Client: The target is a bacterial 3-aminobutyryl-CoA ammonia lyase.

Target sequence: MRKVSILSYNMTTADGANQDGLIPIGRQFDFIGDVETEEMILVDGDESLCLGYEDVKCYRDVYVGDMIDFKATLTNVGNTSRDCWIEVFKLATPAFREGKTDCKPGDMVWFEEPVLCTEGKVRLVVKKHLQRGAQPEGKVVDPWRPLKDFPE

Starting minibinder: GRKYRVIVKAHRGHIRLFYFPLADAAHLKSPDDPKERELRLFPLPFSPDDDGEEALDELARKAGFRDLDELREKVRAHGGDATFVFDAEFP

Computed backbone of the complex, before any changes:
């Protein structure tokens, strides 16, 4: 079983949209940062630090009103590094963006399959003494041990 | 060495780094720049086998900080949401 984190958001005008409702790629990376951090907490019990990104491809723009899933999948475990594959999926978009003219304000079109908008690799760093480090108070000592077995 | 534009973007205190070979990206000031569709993360300047912790301290020093801890302090001083840009050279 692969270790995966998913965070879901509805894009709004507060997400830096331009006059056409386009959400900038930098805002996508804000949410990508959230999901990669969640994955590292689940893997090592530490937030880690983002070393950088590579192989980033942007296929589709993201707009105000879009329903988006941000997904991080653990793909590599090094000495002090962790790689995740990032995927940004559009699940639904406002009906008017799909050419619907007889729709109500707020009507949504849900795609039969999630539409891949952005993908890429992130490399994160976690200090050796923090790897599988301190557990939150009151939790089982090894709640992440199965995650460290790297299901895949 | 090769020169890079390094963009540090922090959101909710989480620091993320973007590296662009300077020859390809001298115009970029942040991922939010109107030319963000030209934002392509190039190969990381660090090997996956390296000690990434030491590499981050070295990067922070190239940006004029004492170490990574001082860079983190600057991010906190801006409320955890910040964008910084600097240029650095790597082997």
């Amino acid at each position: 079983m692969r270790k995966v984190s998913i965070l879901s958001y509805n894009m709004t005008t507060a997400d830096g949209a331009n006059q056409d409702g386009l959400i900038p790629i930098g805002r996508q990376f804000d949410f990508i940062g959230d999901v990669e951090t969640e994955e590292m907490i689940l893997v090592d019990g530490d937030e880690s630090l983002c070393l950088g990104y590579e192989d980033v491809k942007c296929y589709r723009d993201v707009y105000v009103g879009d329903m988006i899933d941000f997904k991080a999948t653990l793909t590599n475990v090094g000495n002090t590094s962790r790689d995740c594959w990032i995927e940004v999926f559009k699940l639904a978009t406002p009906a008017f963006r799909e050419g619907k003219t007889d729709c109500k304000p707020g009507d949504m079109v849900w795609f039969e399959e999630p539409v891949l908008c952005t993908e890429g690799k992130v490399r994160l760093v976690v200090k050796k003494h923090l790897q599988r480090g301190a557990q939150p108070e009151g939790k089982v000592v090894d709640p992440w041990r199965p995650l460290k077995d790297f299901p895949e | 060495g090769r020169k890079y534009r390094v963009i540090v973007k922090a959101h909710r205190g989480h620091i993320r780094l973007f590296y662009f070979p300077l020859a390809d990206a001298a115009h970029l000031k942040s991922p939010d720049d109107p030319k963000e569709r030209e934002l392509r993360l190039f190969p990381l300047p660090f090997s996956p086998d390296d000690d990434g912790e030491e590499a981050l301290d070295e990067l922070a020093r190239k940006a004029g900080f004492r170490d990574l801890d001082e860079l983190r302090e600057k991010v906190r001083a801006h409320g955890g949401d910040a964008t910084f840009v600097f240029d650095a050279e790597f082997p």

Consultant: Every structure and outcome here is predicted, and none is measured.

Client: How's binding affected by F18R in the binder?

Consultant: Very negatively, the predictions say. F18, on strand 2, rests against the target's aromatic F29 and Y53. With arginine, no reliable bound arrangement emerges, plausibly because a charge suits that hydrophobic patch poorly. The starting design remains the running best.

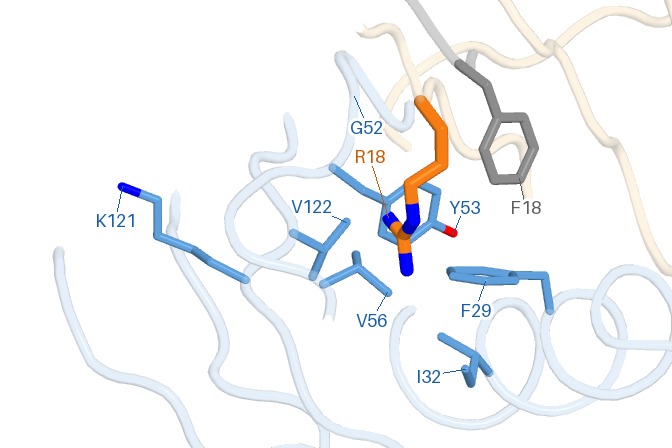
F18R laid onto the earlier design's pose, with the old side chain gray, the new one orange and target residues, including F29 and Y53, blue. Throughout, dashed lines are the polar contacts of just the one model drawn; the text goes by what most predictions agree on, which may be fewer bonds.

Client: Predict the direction in which L41F shifts affinity for the target.

Consultant: Neither direction; affinity is likely about unchanged. Both residues at this loop position contact target Y53, E54 and V56. The variant adds a backbone hydrogen bond with target D55 but loses some packing elsewhere, so the extra bulk seems merely tolerated. L41 stays.

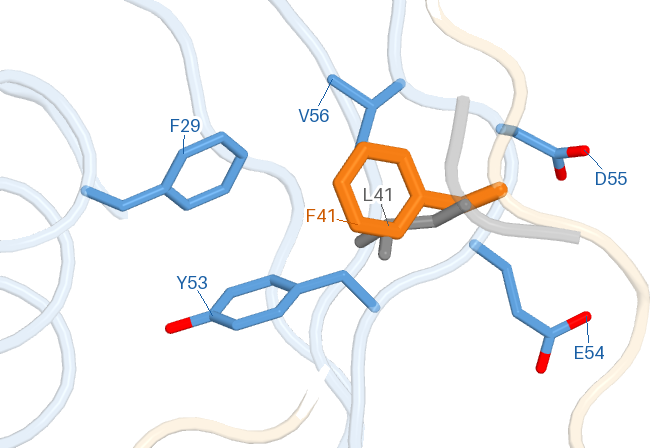
L41F beside target Y53, E54, D55 and V56.

Client: Judge the Y19L variant: does binding to the target drop?

Consultant: Yes, predicted binding drops. Y19, on strand 2, hydrogen-bonds to the backbone of target L51, whereas leucine only grazes that residue. The lost bond probably accounts for the decline, and Y19 is kept.

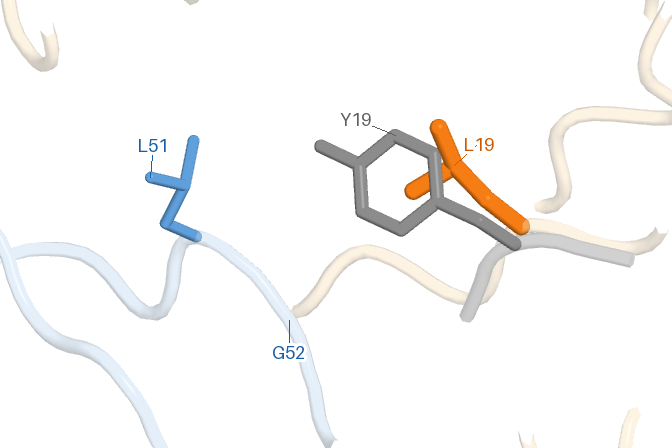
Y19L near target L51 and G52.

Client: Might the L17A variant be expected to bind the target more poorly?

Consultant: No; predicted binding is similar. L17, also on strand 2, leans on target L51, while alanine hardly reaches the target's C50 to Y53 stretch. Leucine's contact apparently contributes little, but removing it brings no gain, so the edit is dropped.

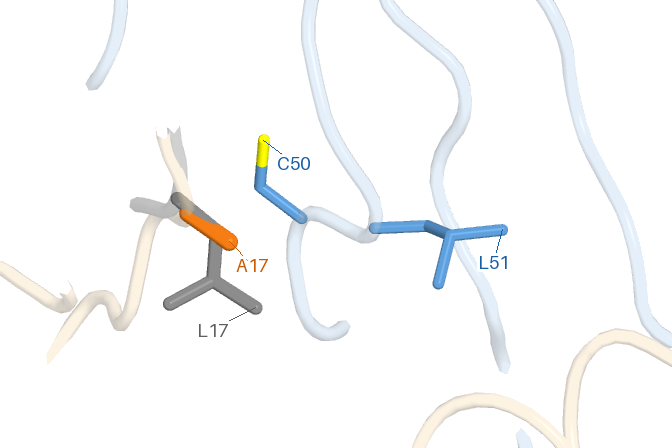
L17A next to target C50 and L51.

Client: Would swapping the running best for the D51L variant improve our hit?

Consultant: No, a large predicted setback. Loop residue D51 only brushes target T80, yet the leucine variant cannot be placed on the target with confidence. The contacts don't explain this; perhaps aspartate helps shape the loop leading into helix 1. D51 stays.

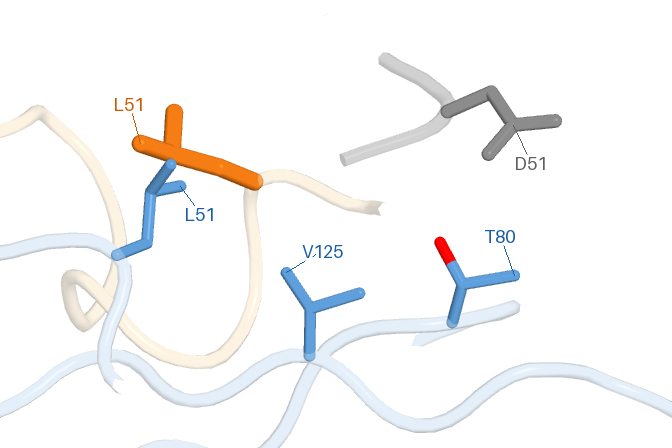
D51L laid onto the earlier design's pose, with target L51, T80 and V125.

Client: How's binding affected by R16Q?

Consultant: Positively, by prediction. On strand 2, glutamine gives up arginine's salt bridge to target D30 but keeps the hydrogen bond to target F29's backbone and the packing against C50 and Y53. It also hydrogen-bonds to Y53, while binder D32 gains a bond to target G26's backbone. A shorter, neutral amide may fit this partly hydrophobic site better. The variant becomes the running best.

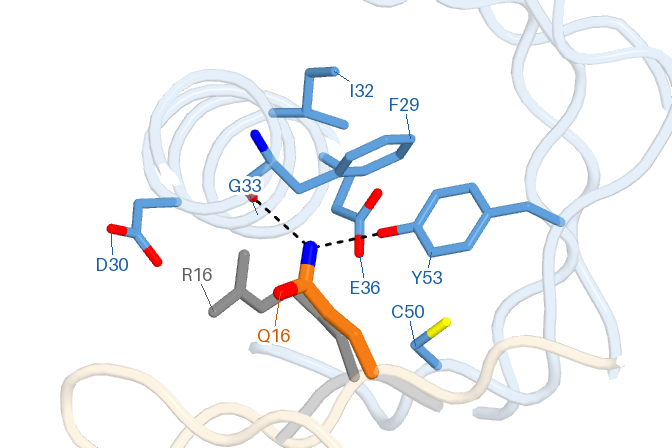
R16Q among target F29, D30, C50 and Y53.

Client: In which direction does adding E36P shift affinity?

Consultant: Sharply upward, the predictions indicate. In the running best, the binder's E36 has no lasting target contact, whereas proline settles against target I25 and C58. Its ring supplies nonpolar surface and may stiffen this loop, apparently outweighing a lost backbone bond between binder I15 and target C50. The running best is now R16Q+E36P.

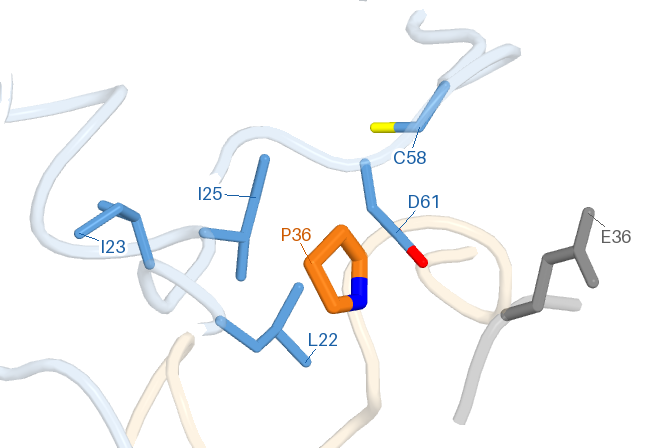
E36P near target I25 and C58, with the old binder laid onto the new pose.

Client: Judge the K9N variant: does binding drop?

Consultant: Yes, it is predicted to drop steeply. K9, on strand 1, lies against target G26 and forms a salt bridge with D30. Asparagine scarcely reaches D30, and binder Q16 loses packing too. Lysine's length and charge probably both matter, so it stays.

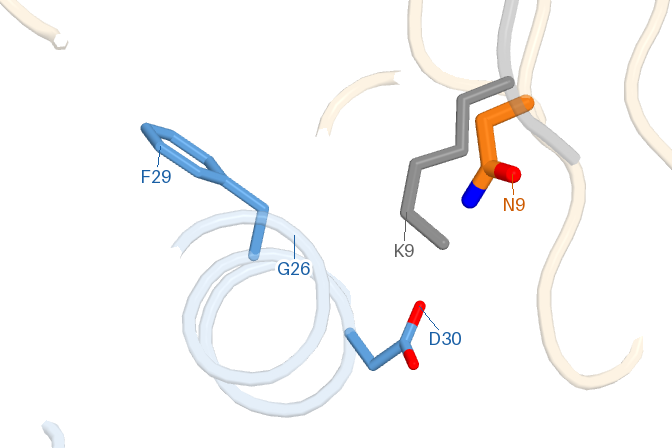
K9N facing target G26, F29 and D30.

Client: Might E53N be expected to bind more poorly?

Consultant: Yes, poorer binding is expected. E53, on helix 1, sits against target K127. Asparagine keeps that contact, bonds to K127's backbone and touches target V125, so added contacts don't guarantee improvement. Losing a negative charge beside the lysine may be the cost. E53 is retained.

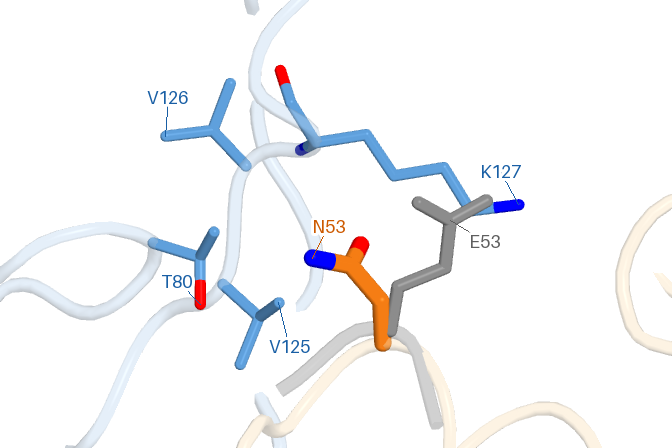
E53N beside target V125 and K127.

Client: Would swapping the running best for the G52I variant improve our hit?

Consultant: No, a predicted setback. The binder's G52, on helix 1, makes a backbone hydrogen bond to target T80, which isoleucine trades for contact with target V125. Glycine's small size may let the backbone approach closely, and it stays.

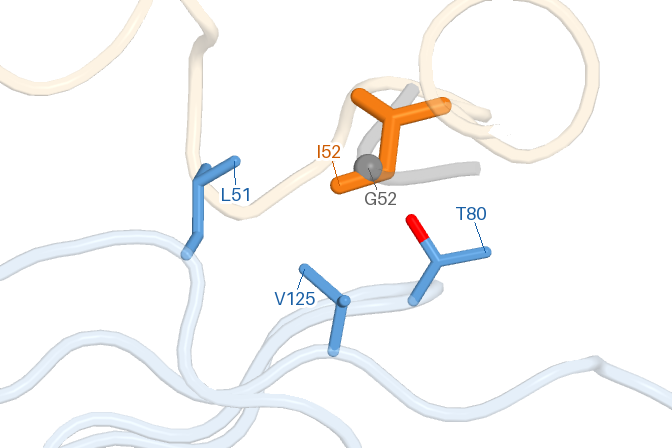
G52I with target L51, T80 and V125.

Client: How's binding affected by F18V?

Consultant: Very negatively in the predictions. Valine still touches target Y53 but no longer reaches F29, and binder G52 loses its bond to target T80. Hydrophobicity alone seems insufficient here; F18, which stays, has a ring large enough to span both aromatics.

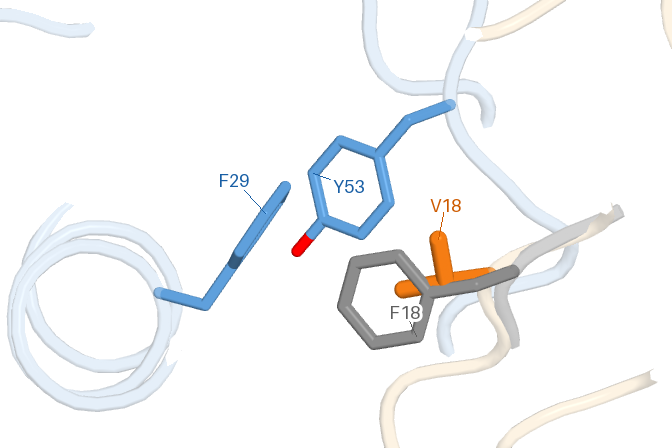
F18V facing target F29 and Y53.

Client: Predict the direction in which L41A shifts affinity.

Consultant: Downward; affinity is expected to drop. Alanine keeps leucine's contact with target Y53 but loses V56, and binder P36 comes off target I25. Since phenylalanine is tolerated here, this loop position probably needs enough bulk to reach V56. Leucine remains.

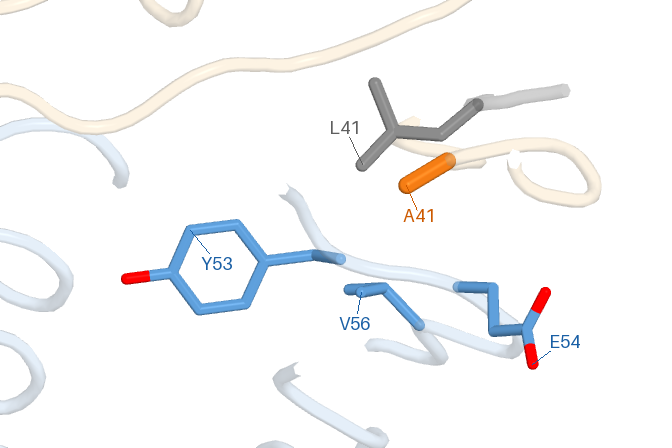
L41A near target Y53, E54 and V56.

Client: Judge the L17H variant: does binding drop?

Consultant: Yes, modelled binding drops. Histidine replaces leucine's packing against target L51 with a hydrogen bond to target C50's backbone. Alanine also gives up that packing without harm, so the likelier problem is a polar ring in hydrophobic surroundings. The edit is set aside.

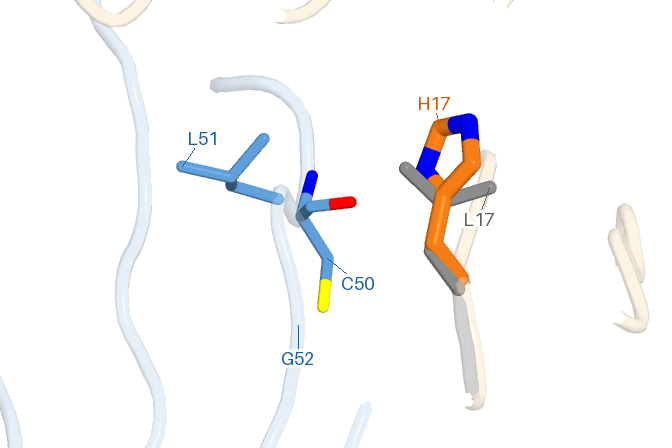
L17H alongside target C50, L51 and G52.

Client: Might the H11R variant bind more poorly?

Consultant: No; similar binding is expected. On strand 1, arginine keeps histidine's contact with target D30, adding a hydrogen bond to its backbone and a salt bridge to target D34. It also approaches the target's positive R27, and repulsion may cancel those gains. H11 stays.

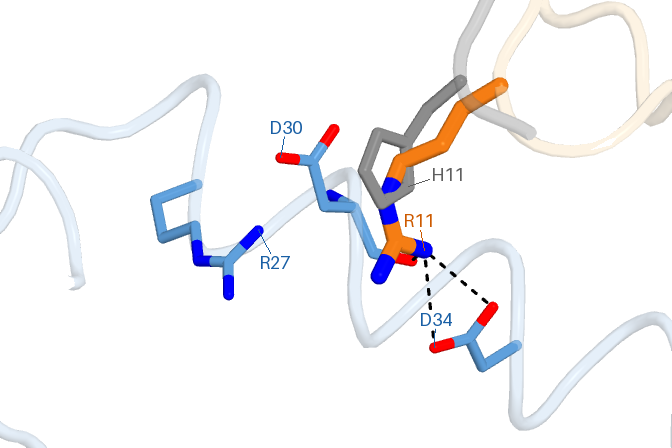
H11R among target R27, D30 and D34.

Client: Would swapping the running best for the L17F variant improve our hit?

Consultant: Yes, a predicted improvement. Phenylalanine rests on target L51 just as leucine does, so the direct contact doesn't settle why. Its broad ring may cover L51 more fully, without histidine's polarity. Elsewhere, binder L44 gains contact with target Y53, while binder P36 loses target C58. L17F joins the running best.

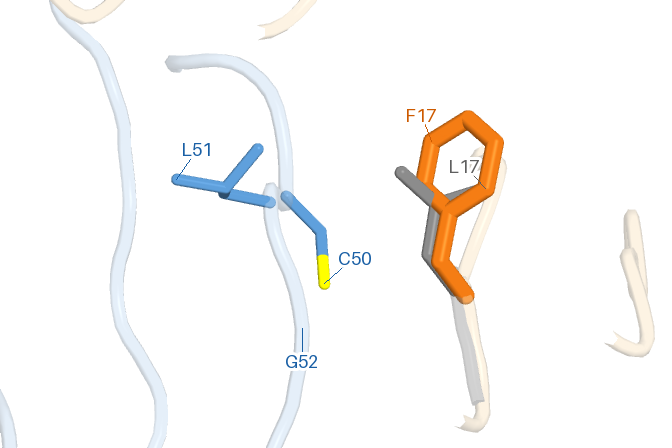
L17F beside target C50, L51 and G52.

Client: How's binding affected by L68I?

Consultant: It isn't, really, going by the predictions. From helix 2, either isomer contacts target L49, suggesting that both supply adequate hydrophobic surface. New salt bridges from binder D69 and R72 to target K127 and E47 come with losses at binder L44 and F46. L68 is kept.

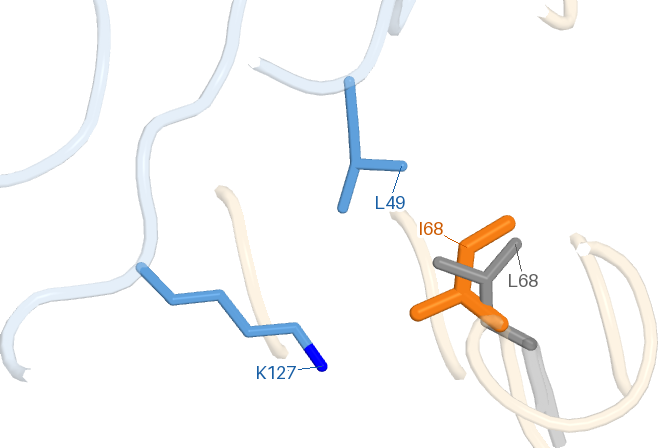
L68I near target L49 and K127.

Client: Predict the direction in which R37I shifts affinity.

Consultant: Downward; predicted affinity falls a long way. Loop residue R37 lies along target C58, Y59 and D61, whereas isoleucine only skims C58. The short, branched side chain probably lacks both the reach and the positive charge that suit a site containing acidic D61. R37 stays.

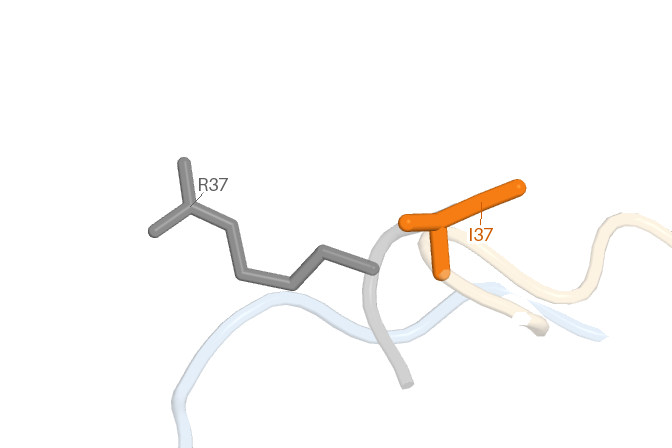
R37I with the old binder laid onto the new pose and no target residue close enough to be drawn.

Client: Which design is best overall?

Consultant: R16Q+L17F+E36P, which is predicted to bind far better than the start and has a confidently modelled interface.

Its sequence: GRKYRVIVKAHRGHIQFFYFPLADAAHLKSPDDPKPRELRLFPLPFSPDDDGEEALDELARKAGFRDLDELREKVRAHGGDATFVFDAEFP

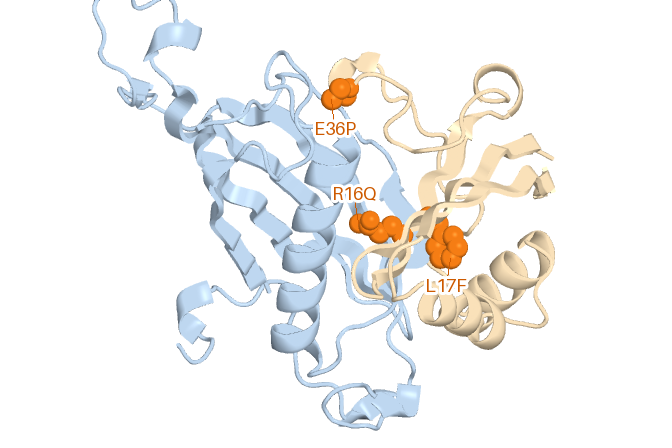
The whole final complex, with the target pale blue, the binder pale orange and the side chains changed by R16Q+L17F+E36P as orange spheres.

Client: What does this target want from a binder?

Consultant: The predictions favor an interface built around binder strand 2: a neutral amide at 16 bonding to target F29 and Y53, phenylalanine at 17 over target L51, phenylalanine at 18 spanning F29 and Y53, and tyrosine at 19 bonding to L51's backbone.

Around that, they favor long, positive side chains at binder 9 and 37, near target D30 and D61, proline at 36 against target I25, and glutamate at 53 beside target K127. Binder 41 suits a sizeable hydrophobic residue, while 11 and 68 tolerate the alternatives tried.

They argue against shrinking or charging binder 18, putting histidine at 17 or leucine at 19, using shorter, neutral residues at 9, 37, 41 or 53, and placing bulky hydrophobic groups at 51 or 52, where the loop enters helix 1.